The target is a eukaryotic protein with a lipocalin/cytosolic fatty-acid binding domain. Its site consists of largely hydrophobic loops and neighbouring strands, which a helical minibinder of 89 residues meets mainly with its first two helices.

Target sequence: MPKLKPLDVKIDPIRCMGDWYVQRQIPAVSAFEKDVHNGKESYTWDELKEKVTVKYTFNRGSHDAPVTTVYQKGWVKSNAGTEWRVAPWLGFFYLPFSLPYYIIDIDTNDYSYMTAAGPSIKGNWLYVMTREKVVEESKIQKMLEVVEKNGFDLSQVATVPHKQD

Starting binder: DYREEMKEFLKQLKKLKKKGEKEWVAYAVGIGVGWVNYNVDDMDIKRAKQLIKLVEEFIKENPELTEITVKYLKEIIKALKERIEELEQ

All structures and binding effects here are computed, not measured. Each design alters the working design, meaning the best so far, and is compared with it. Substitutions are always in the binder.

## Design 1: E8F

E8, in helix 1, lies against target P96. With E8F, predicted affinity stays where it was. The phenylalanine meets the same proline and finds no further partner, so its ring apparently adds little.

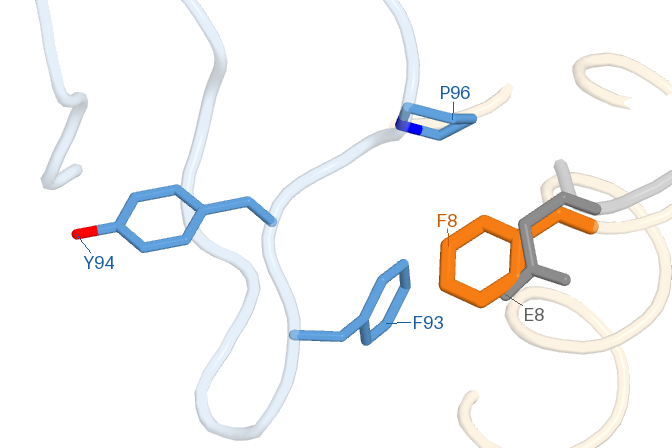
E8F near target F93, Y94 and P96, with the old side chain gray, the new one orange and target residues blue. Dashes in these pictures mark polar contacts in a single prediction; a bond that most other predictions lack is treated as absent in the text.

## Design 2: Y38E and E67K

Y38, in helix 2, hydrogen-bonds to target R85 and touches P100 and P119, while E67, in helix 4, has no steady target contact. Taken together, these substitutions are predicted to leave binding about as tight. E38 retains only P100, and K67 finds no partner. Small gains elsewhere may compensate, but the pair's effects cannot be separated.

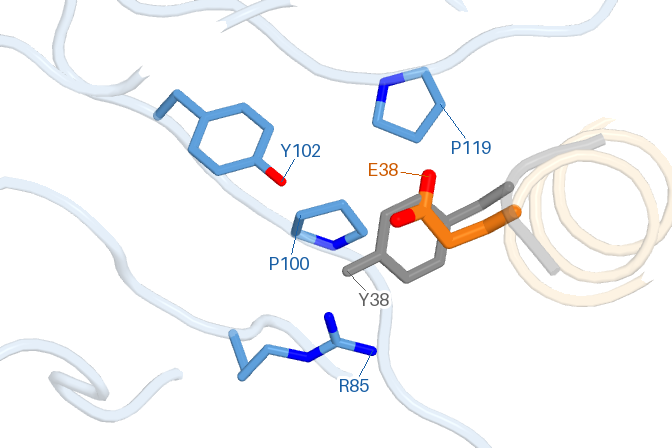
Y38E with target R85, P100, Y102 and P119.

## Design 3: Q12W

Q12, in helix 1, rests on target F93. The Q12W variant has lower predicted affinity. Tryptophan adds target L90 and L95, but binder F9 loses target P96, binder Y27 loses target L90, and binder E23 loses its salt bridge. The large ring probably displaces its neighbours.

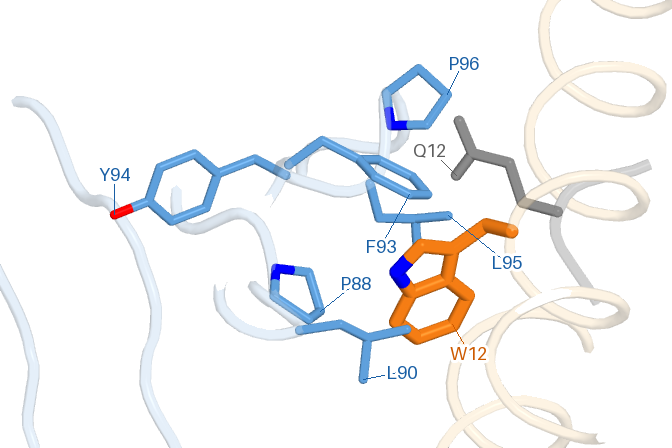
Q12W among target P88, L90 and F93 through P96.

## Design 4: K19L

K19, in helix 1, leans on target F92. If K19L is introduced, binding is expected to stay about the same. Leucine touches the same ring, and the hydrocarbon stem of lysine may already do that job.

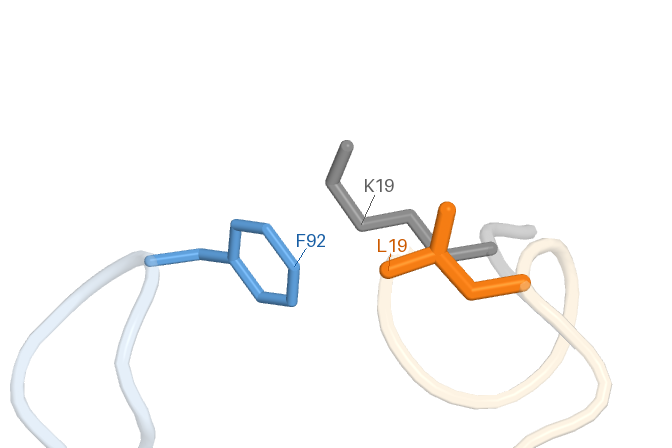
K19L beside target F92.

## Design 5: K15I

K15, also in helix 1, only grazes target F92. In the model, K15I seems to help binding. Isoleucine settles against target F93, and binder Q12 gains a hydrogen bond to the backbone of target Y94. A branched hydrophobic side chain likely suits this aromatic loop better than a flexible, charged one. K15I enters the working design.

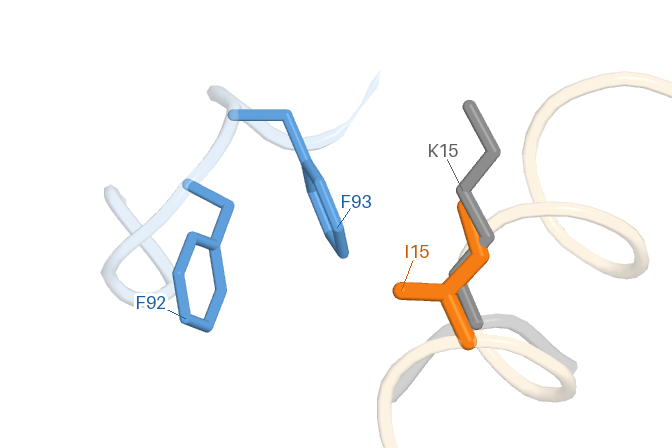
K15I with target F92 and F93.

## Design 6: F9W

F9, in helix 1, sits against target L95, P96 and F97. With F9W, the binder is predicted to grip the target less well. Tryptophan loses L95, and binder Y27 and Y72 both lose target V29, suggesting that the larger ring changes how the binder sits.

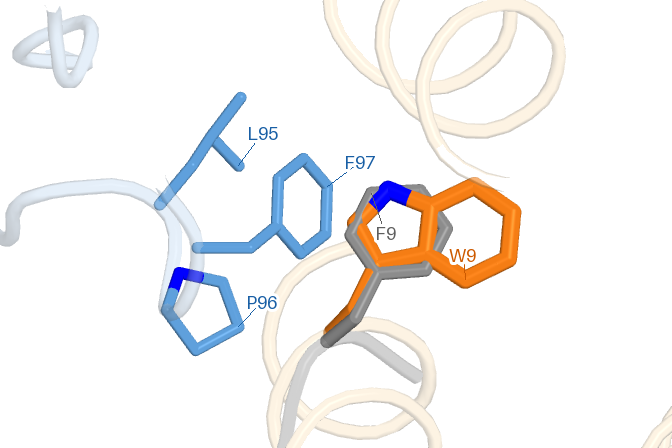
F9W against target L95, P96 and F97.

## Design 7: F9V

Valine now replaces the same phenylalanine on target L95, P96 and F97. With F9V, predicted affinity falls sharply, and no reliable bound arrangement emerges. Valine is probably too short to span the patch. Since tryptophan also fares worse, this position seems to need a close match in size.

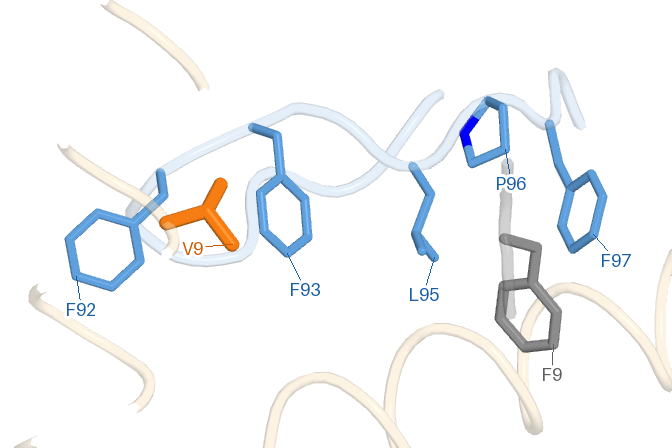
F9V laid onto the earlier design's pose, with target F92, F93, L95, P96 and F97.

## Design 8: E23D

E23, in helix 2, forms a salt bridge with target R60. Taken alone, E23D may well bind as tightly as the working design, according to the prediction. The shorter aspartate gives up the bridge and touches target F32. The charge pair may be worth little, as is common where water competes.

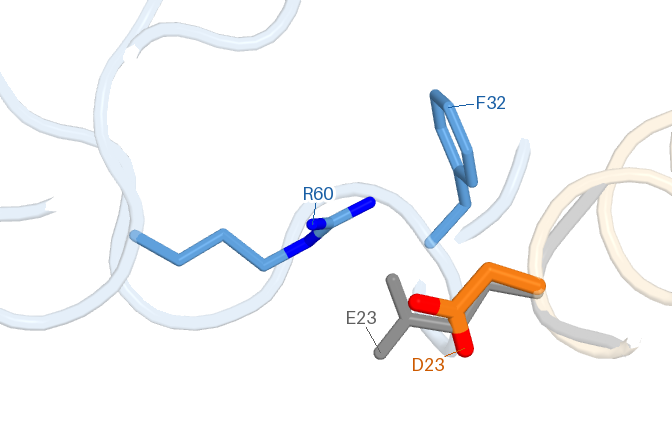
E23D with target F32 and R60.

## Design 9: G30A

G30, in helix 2, brushes target V29 and I121. For G30A, computed affinity is lower. The added methyl presses on both residues, while binder W24, Y27 and Y72 lose target L90, P88 and V29, respectively. Glycine likely permits a close approach that even alanine obstructs.

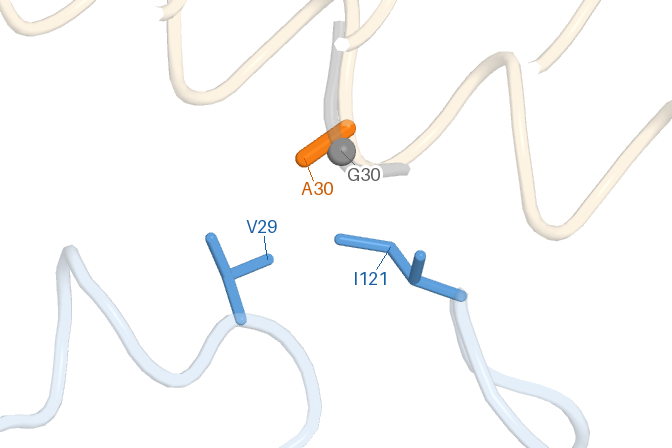
G30A with target V29 and I121.

## Design 10: M6E and E23M

M6, in helix 1, skims target F97, and E23 pairs with target R60. If both substitutions are introduced, binding is expected to weaken greatly. E6 has no steady contact, M23 meets target F32, and the binder shifts, undoing the contacts gained with K15I. Because E23D is tolerated, the lost salt bridge is an unlikely explanation by itself. A charge at position 6 may disturb helix packing, but neither substitution is isolated.

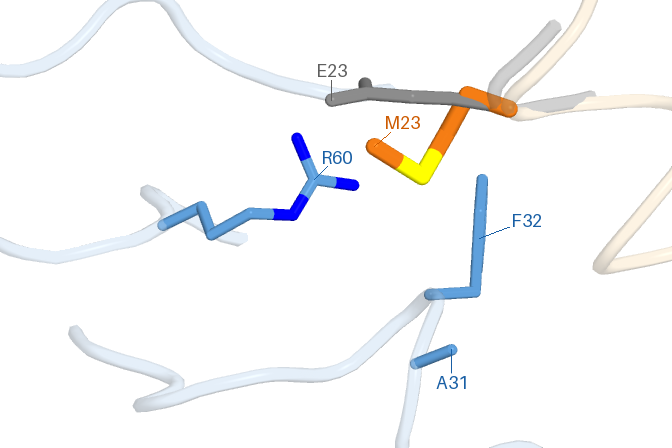
E23M near target A31, F32 and R60.

## Design 11: G32V

G32, in helix 2, makes only slight contact with target F97. In the model, G32V seems to hurt binding. Valine meets F97, but binder I15, E23 and Y27 lose target F93, R60 and V29, respectively. The branched side chain probably crowds a space that glycine leaves open.

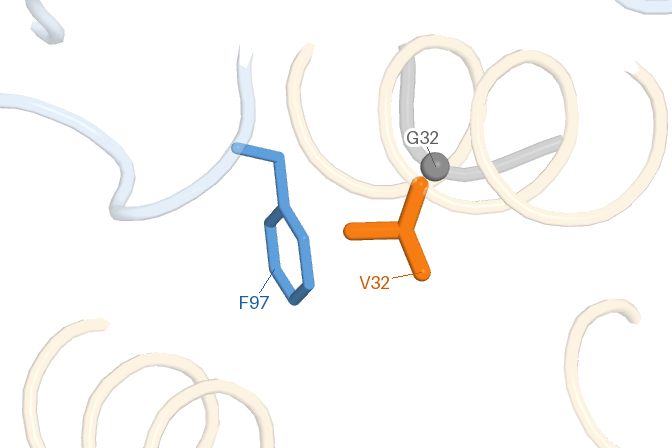
G32V beside target F97.

## Design 12: F9W and G32Y

F9 covers target L95, P96 and F97, and G32 lies just beside that F97. With F9W and G32Y, the predicted grip is far worse, and the model cannot place the binder with confidence. The drop exceeds that of F9W alone, suggesting that tyrosine adds further crowding.

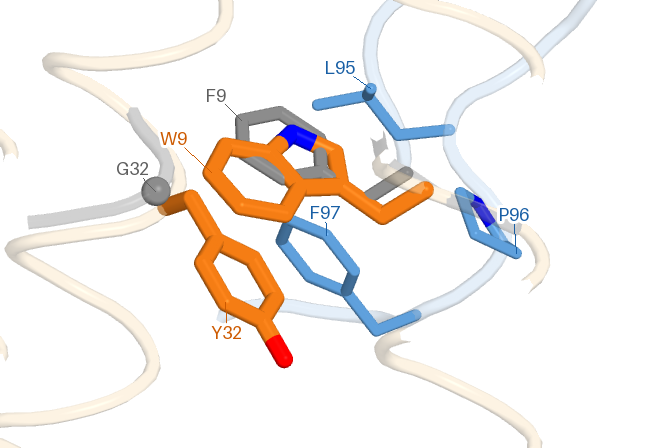
F9W and G32Y with target L95, P96 and F97.

## Design 13: E23Q

This substitution removes the charge that pairs E23 with target R60. With E23Q, predicted affinity is essentially unchanged. Glutamine touches target F32, as aspartate does, which again suggests that the salt bridge is dispensable.

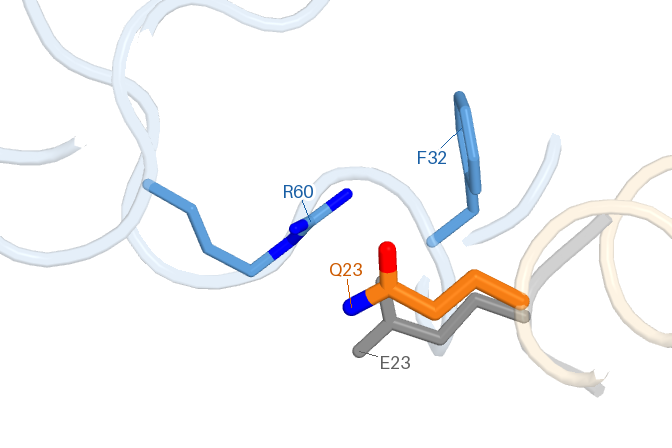
E23Q with target F32 and R60.

## Design 14: G34A

G34, in helix 2, lightly touches target L99, P119 and S120. Taken alone, G34A is predicted to bind more tightly than the working design. Alanine fits against S120, and binder Y38 gains target L99, though binder W24 loses target L90. The methyl probably fills a small gap, and alanine also favors a helix. G34A joins K15I in the working design.

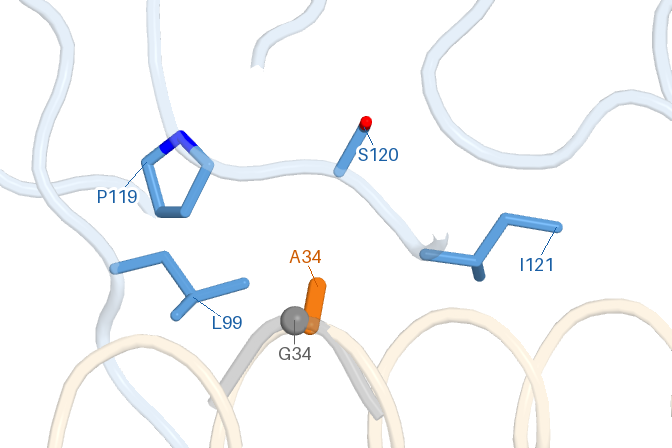
G34A among target L99, P119, S120 and I121.

## Design 15: L16W and W35I

In the working design, L16 in helix 1 contacts target L90, and W35 in helix 2 covers target F97 and L99. The double variant has much lower predicted affinity and no dependable pose. Crowding at position 16, lost aromatic surface at position 35, or both could be responsible.

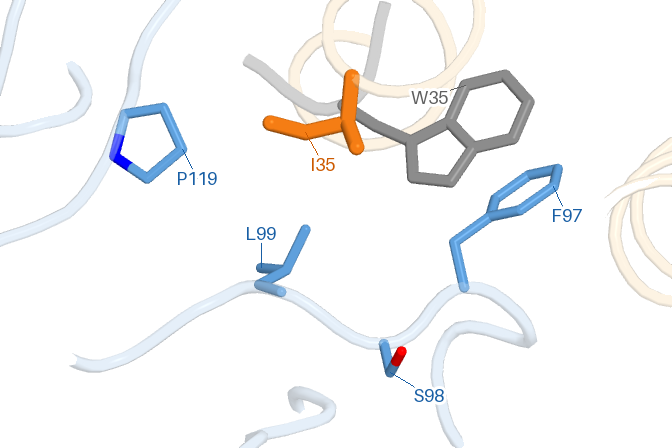
W35I with target F97, S98, L99 and P119.

## Design 16: G32L and W35M

Both G32 and W35 face target F97, and W35 also reaches target L99. If G32L and W35M are introduced, binding is expected to weaken markedly. Leucine meets F97 and methionine keeps both partners, but binder Q12, I15 and K19 lose their contacts with target Y94, F93 and F92, respectively. Crowding at position 32 would fit the earlier variants, although the smaller side chain at 35 may contribute.

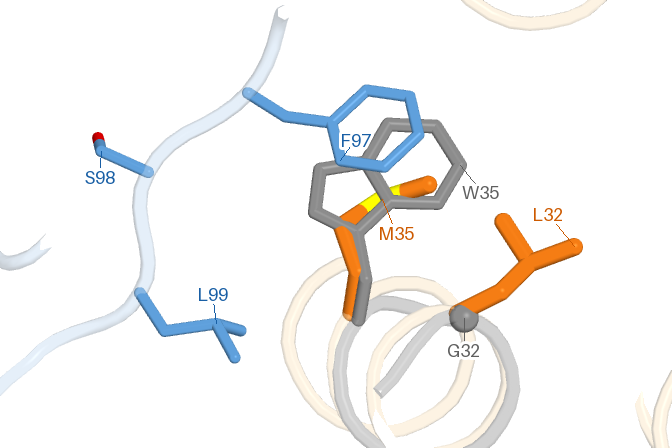
W35M and G32L with target F97, S98 and L99.

## Design 17: A26I and E75D

A26, in helix 2, just reaches target V29, while E75, in helix 4, has no steady target partner. In the model, the pair seems to help binding. I26 nestles against target A31 and binder Q12 gains target L95, though binder Y27 loses target V29. D75 makes no steady contact. Added hydrophobic packing is a plausible reason, but neither substitution is tested alone. Both enter the working design.

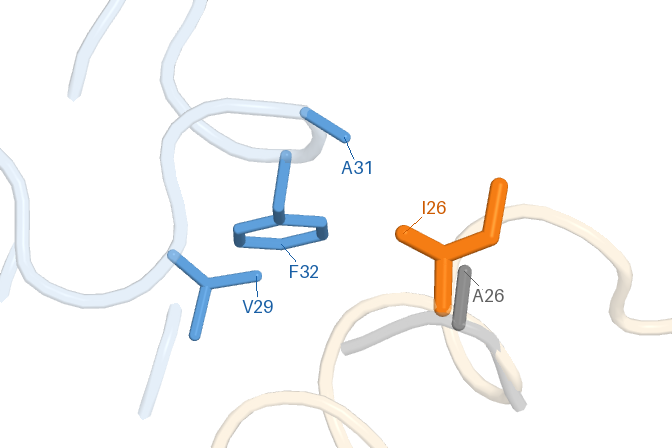
A26I near target V29, A31 and F32.

## Design 18: E5Q and V33A

E5, in helix 1, lies on target F97, and V33, in helix 2, on target I121. With both substitutions, the predicted grip is about the same. Q5 hydrogen-bonds to the backbone of target P96, and A33 still touches I121. However, binder N37 loses its hydrogen bond to the I121 backbone, and binder K78 nears the like-charged target K122. Gains and losses may cancel, and the working design stands.

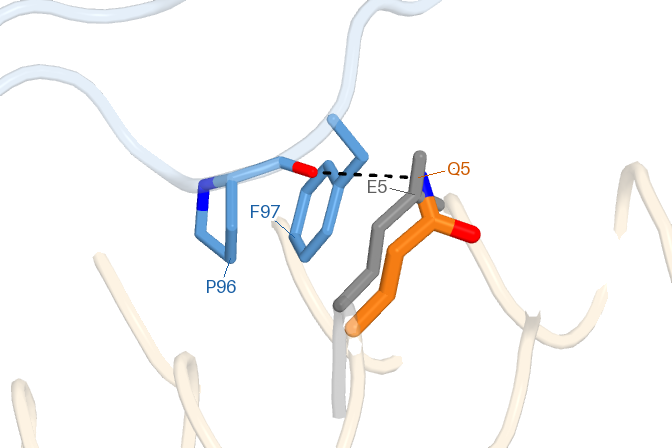
E5Q with target P96 and F97.

## The resulting binder

The best design overall is design 17, carrying K15I, A26I, G34A and E75D. It is predicted to bind far better than the starting binder, with a confidently modelled interface.

Final binder: DYREEMKEFLKQLKILKKKGEKEWVIYAVGIGVAWVNYNVDDMDIKRAKQLIKLVEEFIKENPELTEITVKYLKDIIKALKERIEELEQ

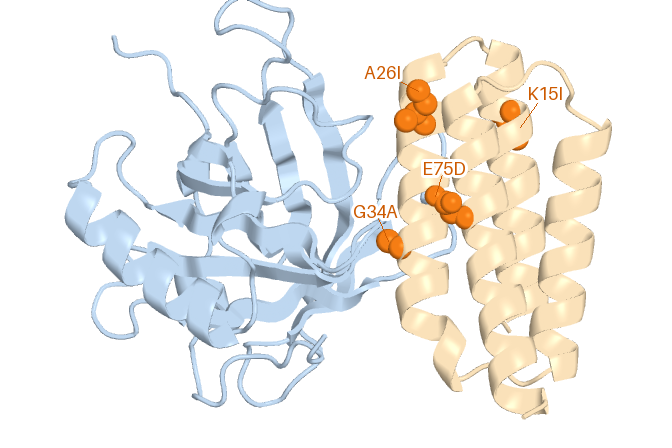
The final complex, with the target pale blue, the binder pale orange and side chains that differ from the start as orange spheres.

## What this target wants

The predictions favor closely fitted hydrophobic side chains along the target loop from L90 to F97. Binder position 9 prefers phenylalanine to a larger or smaller residue, position 15 benefits from isoleucine, and glutamine at 12 can hydrogen-bond to the loop's backbone. In helix 2, binder W24, Y27, I31 and W35 supply broad nonpolar contact, while N37 bonds to the target backbone at S120 and I121. Binder I68 and Y72 extend the interface around target A31. These roles are mostly inferred from contacts, since none of these last positions is varied alone.

The modelled interface has room for alanine at binder position 34 and apparently for isoleucine at 26, but favors glycine at 30 and 32. Positions 8 and 19 tolerate the hydrophobic replacements tried, and the salt bridge at 23 appears optional. Above all, the predictions favor avoiding extra bulk at positions 9, 12, 30 and 32, where a larger side chain tends to cost established contacts elsewhere.